Biochemist: The target is a peptidyl-prolyl cis-trans isomerase from Bacteroidota: MHRFVYILITLVLFSCQEEEPDQPKEVNWTKNDSYTLGKNVAENEELKIRIFLEMHKDWDVQQTGTGLRYYIYEKGDGPIPERKQVAEIEYVVSLLDGTECYRTEDDEYEELLVDQSDVETGVQEAIKLMHVGDRAKLIIPSHIGHGLLGDRNKIPPLTTLVVDLHLMGIK

The starting design is a 70-residue minibinder: MDFLDEFNLSPDDKAFIYGVLKLIEEREIDDEWAVEVLKQVLAAVKGEESPEMVEEAKEILKKYREALKQ

Predicted complex (target, then binder):
Amino acid sequence: MHRFVYILITLVLFSCQEEEPDQPKEVNWTKNDSYTLGKNVAENEELKIRIFLEMHKDWDVQQTGTGLRYYIYEKGDGPIPERKQVAEIEYVVSLLDGTECYRTEDDEYEELLVDQSDVETGVQEAIKLMHVGDRAKLIIPSHIGHGLLGDRNKIPPLTTLVVDLHLMGIK
Amino acid sequence: MDFLDEFNLSPDDKAFIYGVLKLIEEREIDDEWAVEVLKQVLAAVKGEESPEMVEEAKEILKKYREALKQ
């Protein structure tokens, strides 16, 4: 009926070699074992996102195949950014609990080279779904955000981001 | 013996944490942030946070590094 999944065992086998003492020797790590633990961690994050969305039912959220959620709440009439263009953006980055991590100043913007700047994968995906002038709420699961390690600053490990993003222009 | 045995972790969770430890060393994460990574991982695998997890994370990191040097 249910497969018994042995997640994480393969990571132990990948850890070093020789001899990480005290490692279980009879435990074999496989892709399926890693998938199951990754699935449990991802399911915990997914639950937190669903709870957040229950508190924001007025957001008409769309979800992509990567797990990005977005809600364009103000529509512009400009073009969609393309690879190698420079997008001009304003943003507020927060956590699910409302803690604000980063924001642009009100009379400033930041420049983002589409598909090339080292920013969250989810933000790069989102701007290609937006027209210049759009404002969007984004919910970015950690795997397309800052991942397992966070950003070594204000964004903790394994953390979902809530981003308010304004695509102001393209150069 | 596996030093993670004293932390009440399943074999699958121990294997995951060993992978995290390997990543921490490969990316040369400083100690303070490595402890934060391990704390968040412990919370995720146990499904709850507890005050003891900071000290558990510190001890896990220390023991792993000692094992690598032996």

Where do they meet?

Structural biologist: On the binder's first helix, F16, V20 and L23 rest against target L37, L148 and L149, respectively. On its second, W33 hydrogen-bonds to the target's L149 backbone and joins E36, V37 and Q40 around target P157. These structures, and every effect on binding, are a model's computed judgments rather than measurements.

Biochemist: What do the binder substitutions D13Q and V45F do?

Structural biologist: They are expected to make little difference, so the start remains the running best. F45, on the second helix, gains packing against target V41, while Q13 only grazes target N40.

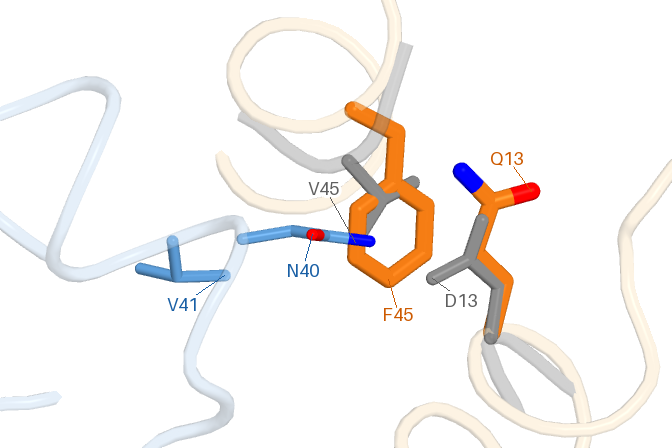
V45F and D13Q near target N40 and V41, with the old binder overlaid on the new pose, old side chains gray, new ones orange and target residues blue. The close-ups each come from a single predicted structure, whose polar contacts are dashed; the text goes by what most predictions agree on, which may be fewer bonds.

Biochemist: What about A15R, F16D and M53Q?

Structural biologist: This step is expected to help greatly and becomes the running best. D16 keeps contact with target L37 and adds a hydrogen bond to its backbone, while a shifted pose brings binder V41 against that leucine. R15 only brushes the target and Q53 has no steady contact, so D16 is the plausible contributor, though it isn't isolated.

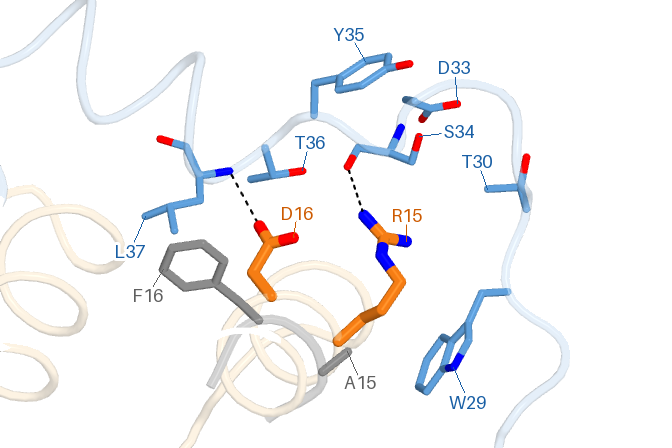
F16D and A15R beside target D33, S34 and L37.

Biochemist: And R15S, D16F and Y18E?

Structural biologist: They are expected to hurt badly. No reliable pose emerges to explain why, although phenylalanine cannot make the side-chain hydrogen bond of binder D16.

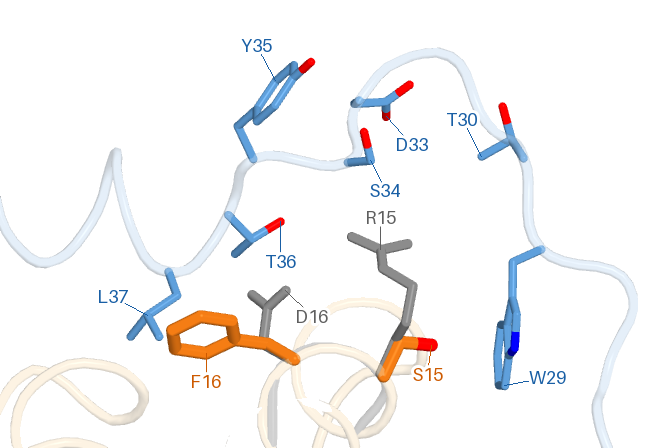
D16F and R15S, overlaid on the earlier pose, near target D33, S34 and L37.

Biochemist: How does D13Q fare with E36K?

Structural biologist: The pair is expected to help, and both carry forward. K36 lies against target P157 as the glutamate did, and Q13 has no steady contact. Elsewhere, binder R27 gains a backbone hydrogen bond to target R152, and binder V45 settles against target L37. Both substitutions remove negative charge, which may matter.

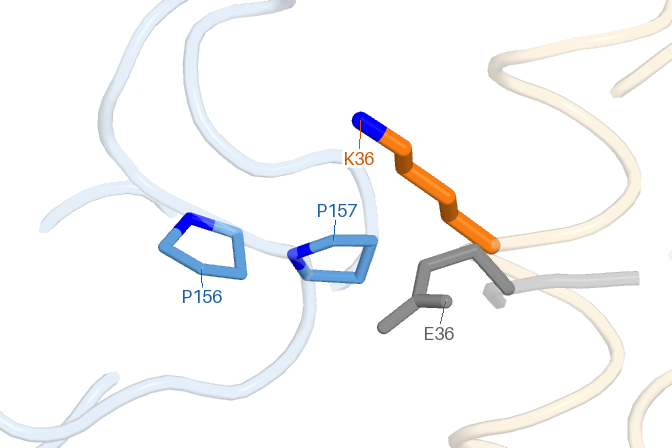
E36K beside target P156 and P157.

Biochemist: What happens with R27E and V45F?

Structural biologist: They are expected to help, giving a new running best. Position 27, at the end of the first helix, trades a salt bridge with target E26 for packing against target L149, keeping its backbone bond to target R152. F45 offers target L37 a larger hydrophobic surface. The pose shifts, binder Q40 reaches target L158, and binder A44 moves its backbone hydrogen bond from target N40 to N44.

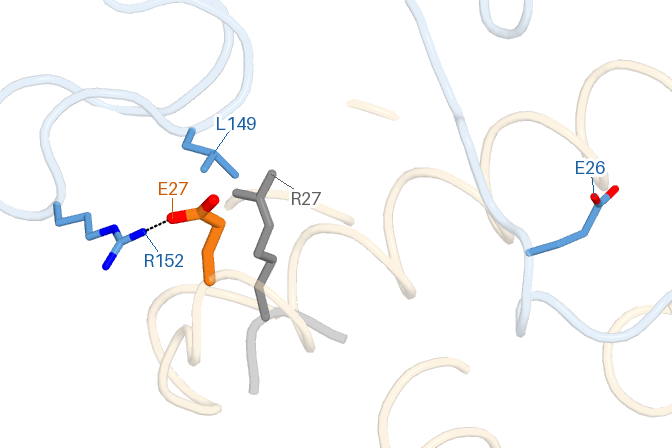
R27E with target E26, L149 and R152.

Biochemist: Then E27G and E49Q?

Structural biologist: Those are expected to hurt considerably. G27 loses both the packing and the backbone bond, and binder L23 also leaves target L149. Glycine may loosen the helix end. In a binder loop, Q49 gives up a faint contact with target K48.

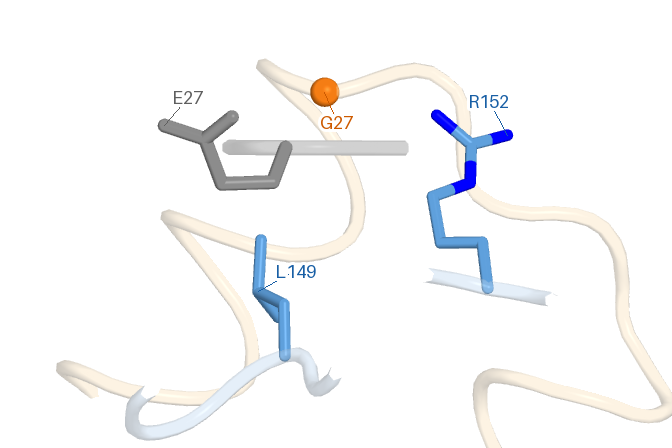
E27G near target L149 and R152.

Biochemist: What of R15E, V20L and F45Y?

Structural biologist: This combination is expected to hurt severely. Binder V20 had rested against target W29, and F45 against target L37. Larger replacements might crowd those spots, but there is no dependable pose to check.

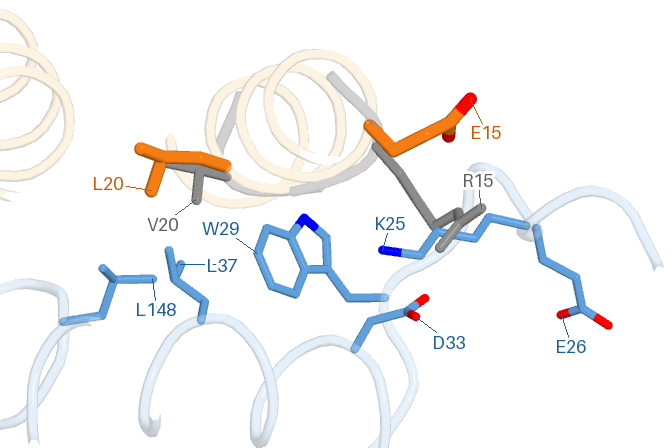
R15E and V20L near target W29, D33 and L148.

Biochemist: And D16F with Y18E?

Structural biologist: They are expected to hurt a great deal. F16 spreads across target W29, D33 and L37, but the hydrogen bond disappears, and binder V41 and F45 both lose target L37. The ring may displace the second helix. Position 18 has no steady contact either way.

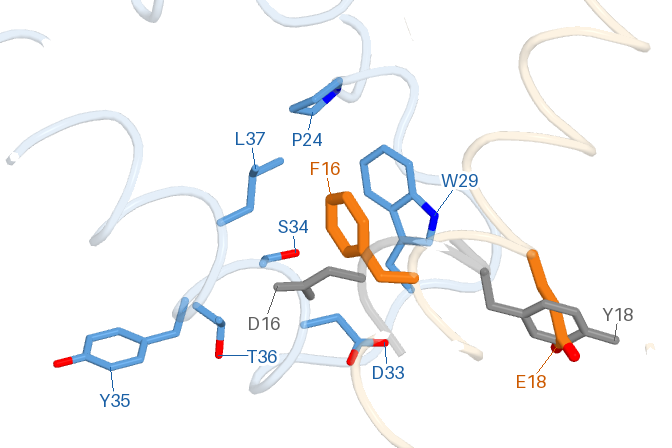
D16F and Y18E with target W29, D33 and L37.

Biochemist: Suppose D16F comes with Q40A?

Structural biologist: That is expected to hurt. Again position 16 loses its hydrogen bond and binder V41 leaves target L37. The short A40 still meets target P157 but no longer reaches L158.

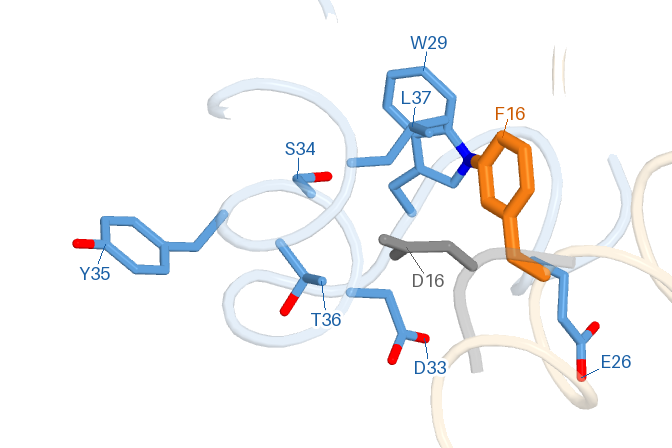
D16F beside target W29 and L37.

Biochemist: How about K22L and A43S?

Structural biologist: The step is expected to hurt, and the contacts don't explain it. Position 22 has no steady contact before or after, position 43 still grazes target N44, and binder Q40 even gains a hydrogen bond to the target's P157 backbone.

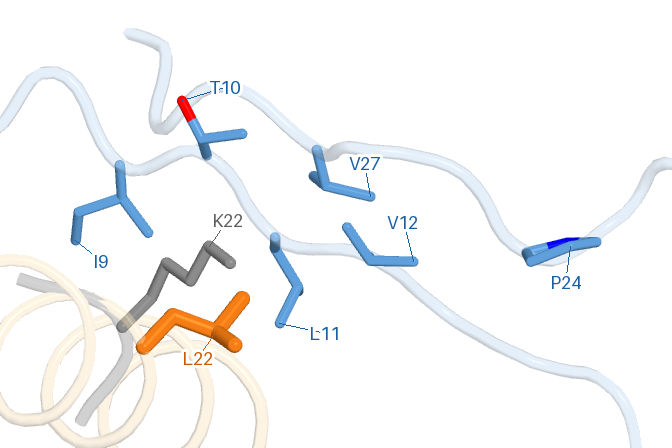
K22L with target residues including P24 and V27.

Biochemist: What do V41M and A44Q do?

Structural biologist: Together they are expected to hurt markedly. M41 retains target L37, and Q44 contacts target V41 and hydrogen-bonds to target N44. However, the pose moves and binder E27 loses target L149, suggesting that extra bulk on the second helix disturbs distant packing.

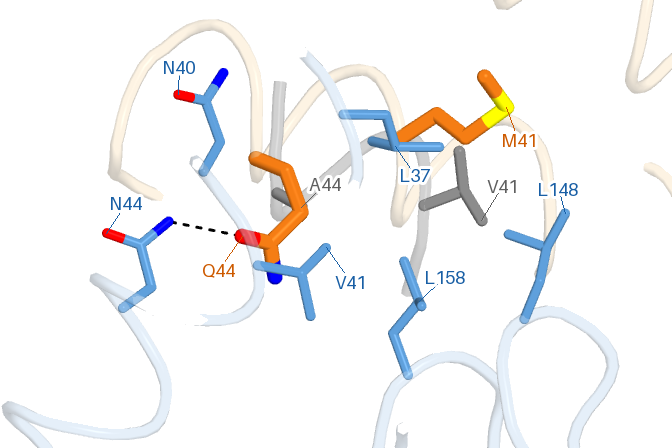
A44Q and V41M against target L37, V41 and N44.

Biochemist: And D12S with E27F?

Structural biologist: These are expected to hurt substantially. F27 keeps the glutamate's contacts, and S12 loses only a light touch on target T36. Yet the binder shifts, separating its L23, W33 and Q40 from target L149, I155 and L158, respectively, perhaps to accommodate the ring.

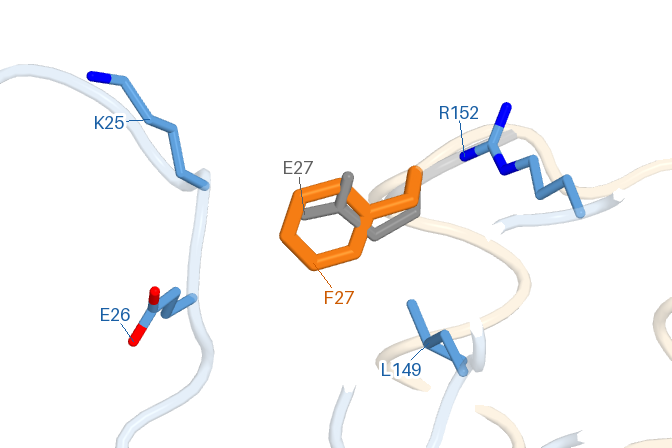
E27F near target L149 and R152, with the old binder overlaid on the new pose.

Biochemist: What follows from Y18L, L23G and F45V?

Structural biologist: They are expected to hurt greatly. G23 has no side chain to cover target L149, and V45 only skims target L37, so both hydrophobic patches probably suffer. L18, like the tyrosine, makes no steady contact.

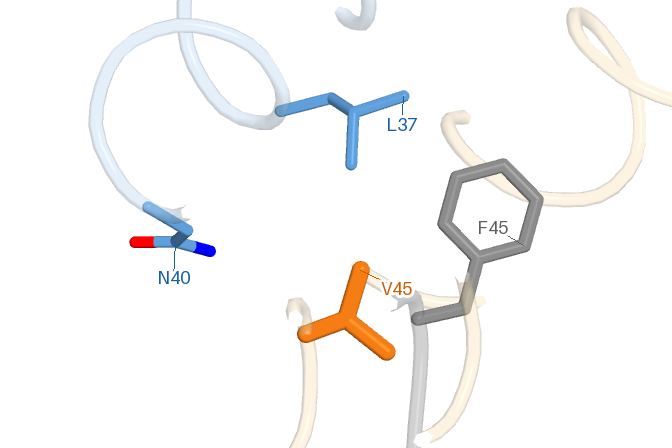
F45V beside target L37 and N40.

Biochemist: How do L23F and A43R fare?

Structural biologist: This pair is expected to hurt badly. F23 reaches beyond target L149 to W29, T30 and L148, but the pose shifts and binder W33 loses target I155. R43 also puts positive charge near target K48. Either crowding or repulsion could be responsible.

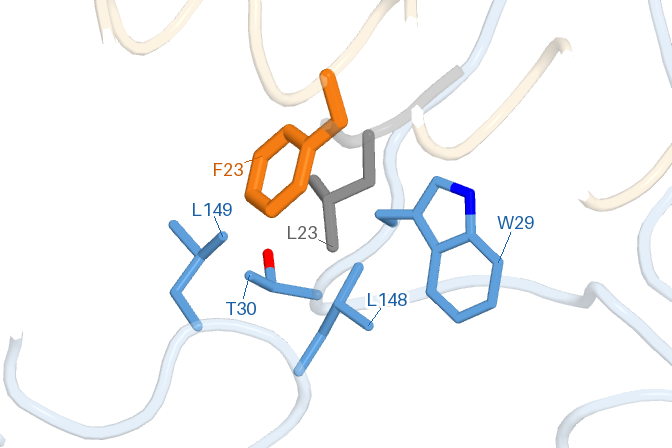
L23F among target W29, T30, L148 and L149.

Biochemist: What about Y18F and A44P?

Structural biologist: They are expected to hurt severely, leaving no trustworthy pose. Proline lacks the amide hydrogen a helix needs, so it may distort the binder where the A44 backbone bonded to target N44.

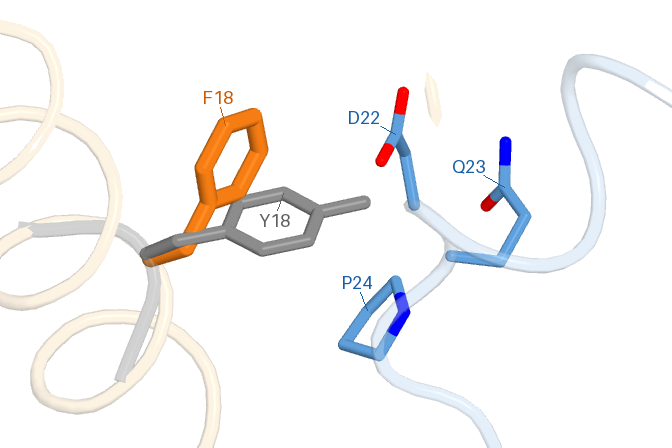
Y18F, overlaid on the earlier pose, with target D22, Q23 and P24.

Biochemist: And G19P, Q40T and E49A?

Structural biologist: That step is expected to hurt heavily, and its pose is uncertain. P19 could kink the first helix near target W29, while T40 may be too short to span target P157 and L158. Binder E49 had only brushed target K48.

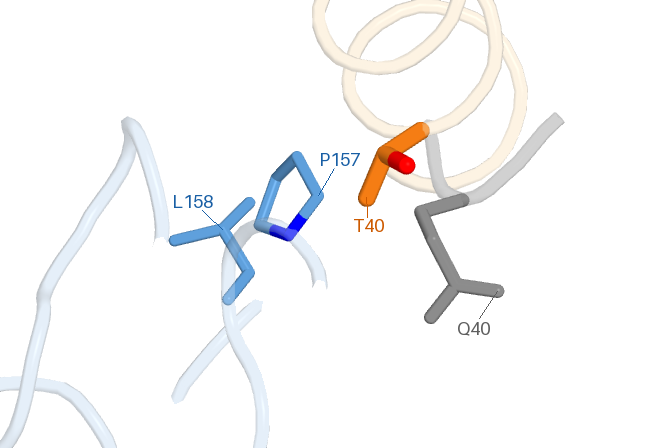
Q40T with target P157 and L158.

Biochemist: What happens with D16F, L23G and E27R?

Structural biologist: The combination is expected to hurt considerably. F16 forfeits the hydrogen bond to target L37, G23 leaves target L149, and R27 only grazes target L149 and R152. The first helix appears to lose its hold in several places.

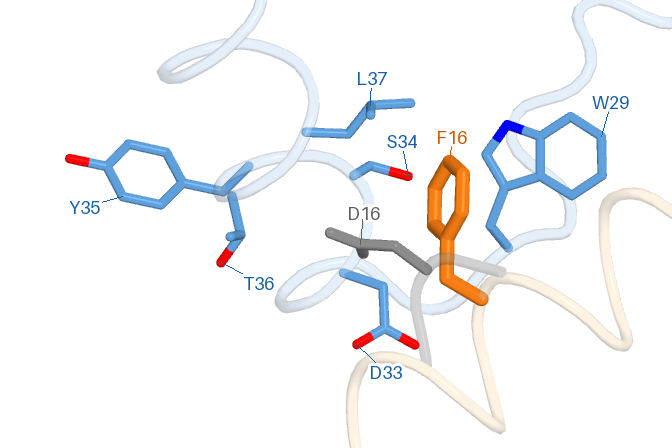
D16F near target W29, D33 and L37.

Biochemist: And D16L with A44N?

Structural biologist: They are expected to hurt a great deal. The binder's new asparagine contacts target V41 and adds a side-chain hydrogen bond to target N44. But L16 resembles phenylalanine here: it covers more surface without the hydrogen bond, and binder V41 and F45 lose target L37.

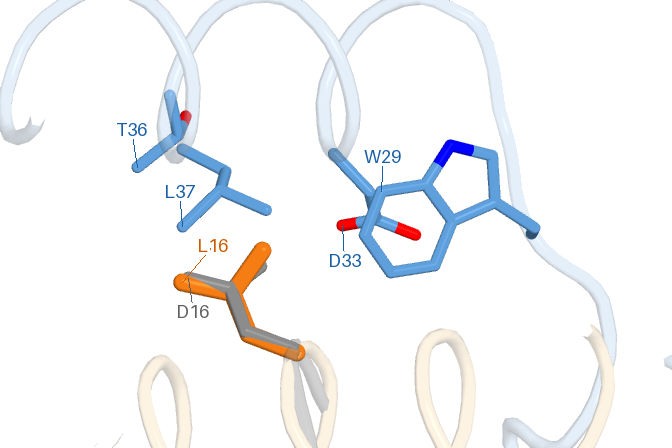
D16L near target W29, D33 and L37, with the old binder overlaid on the new pose.

Biochemist: Which design is best overall?

Structural biologist: The one carrying D13Q, A15R, F16D, R27E, E36K, V45F and M53Q. Its interface is confidently modelled, and it is predicted to bind far better than the start: MDFLDEFNLSPDQKRDIYGVLKLIEEEEIDDEWAVKVLKQVLAAFKGEESPEQVEEAKEILKKYREALKQ

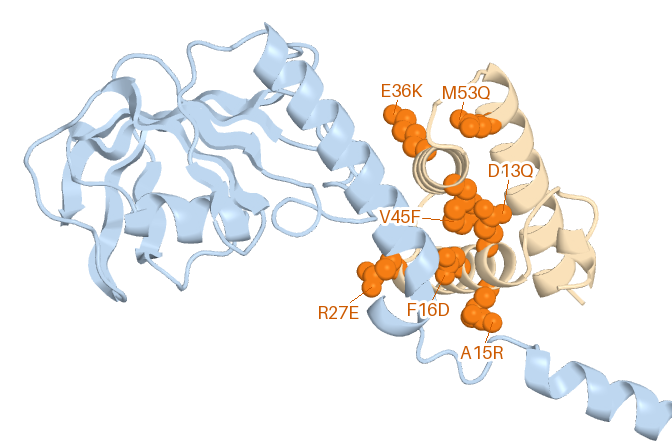
The whole final complex, with the target pale blue, the binder pale orange and substituted side chains as orange spheres.

Biochemist: So what does this target want from a binder?

Structural biologist: The predictions favor covering two patches. At the target's helix, they favor a small, hydrogen-bonding aspartate at binder position 16, hydrophobic V41 and F45 against target L37, and a compact A44 whose backbone bonds to target N44.

At the target's loop from L148 to L158, they favor the binder's aromatic, hydrogen-bonding W33, surrounded by aliphatic L23, I29 and V37 and the long polar E27, K36 and Q40. Nearby, binder V20 meets target W29. Binder I29, W33 and V37 are never varied, so their case rests on contacts alone.

The predictions disfavor large hydrophobic residues at binder position 16, extra bulk at 41 and 44, glycine or phenylalanine at 23 and 27, prolines within helices, and positive charge beside target K48. Because the substitutions always come in groups, each of these preferences is an inference.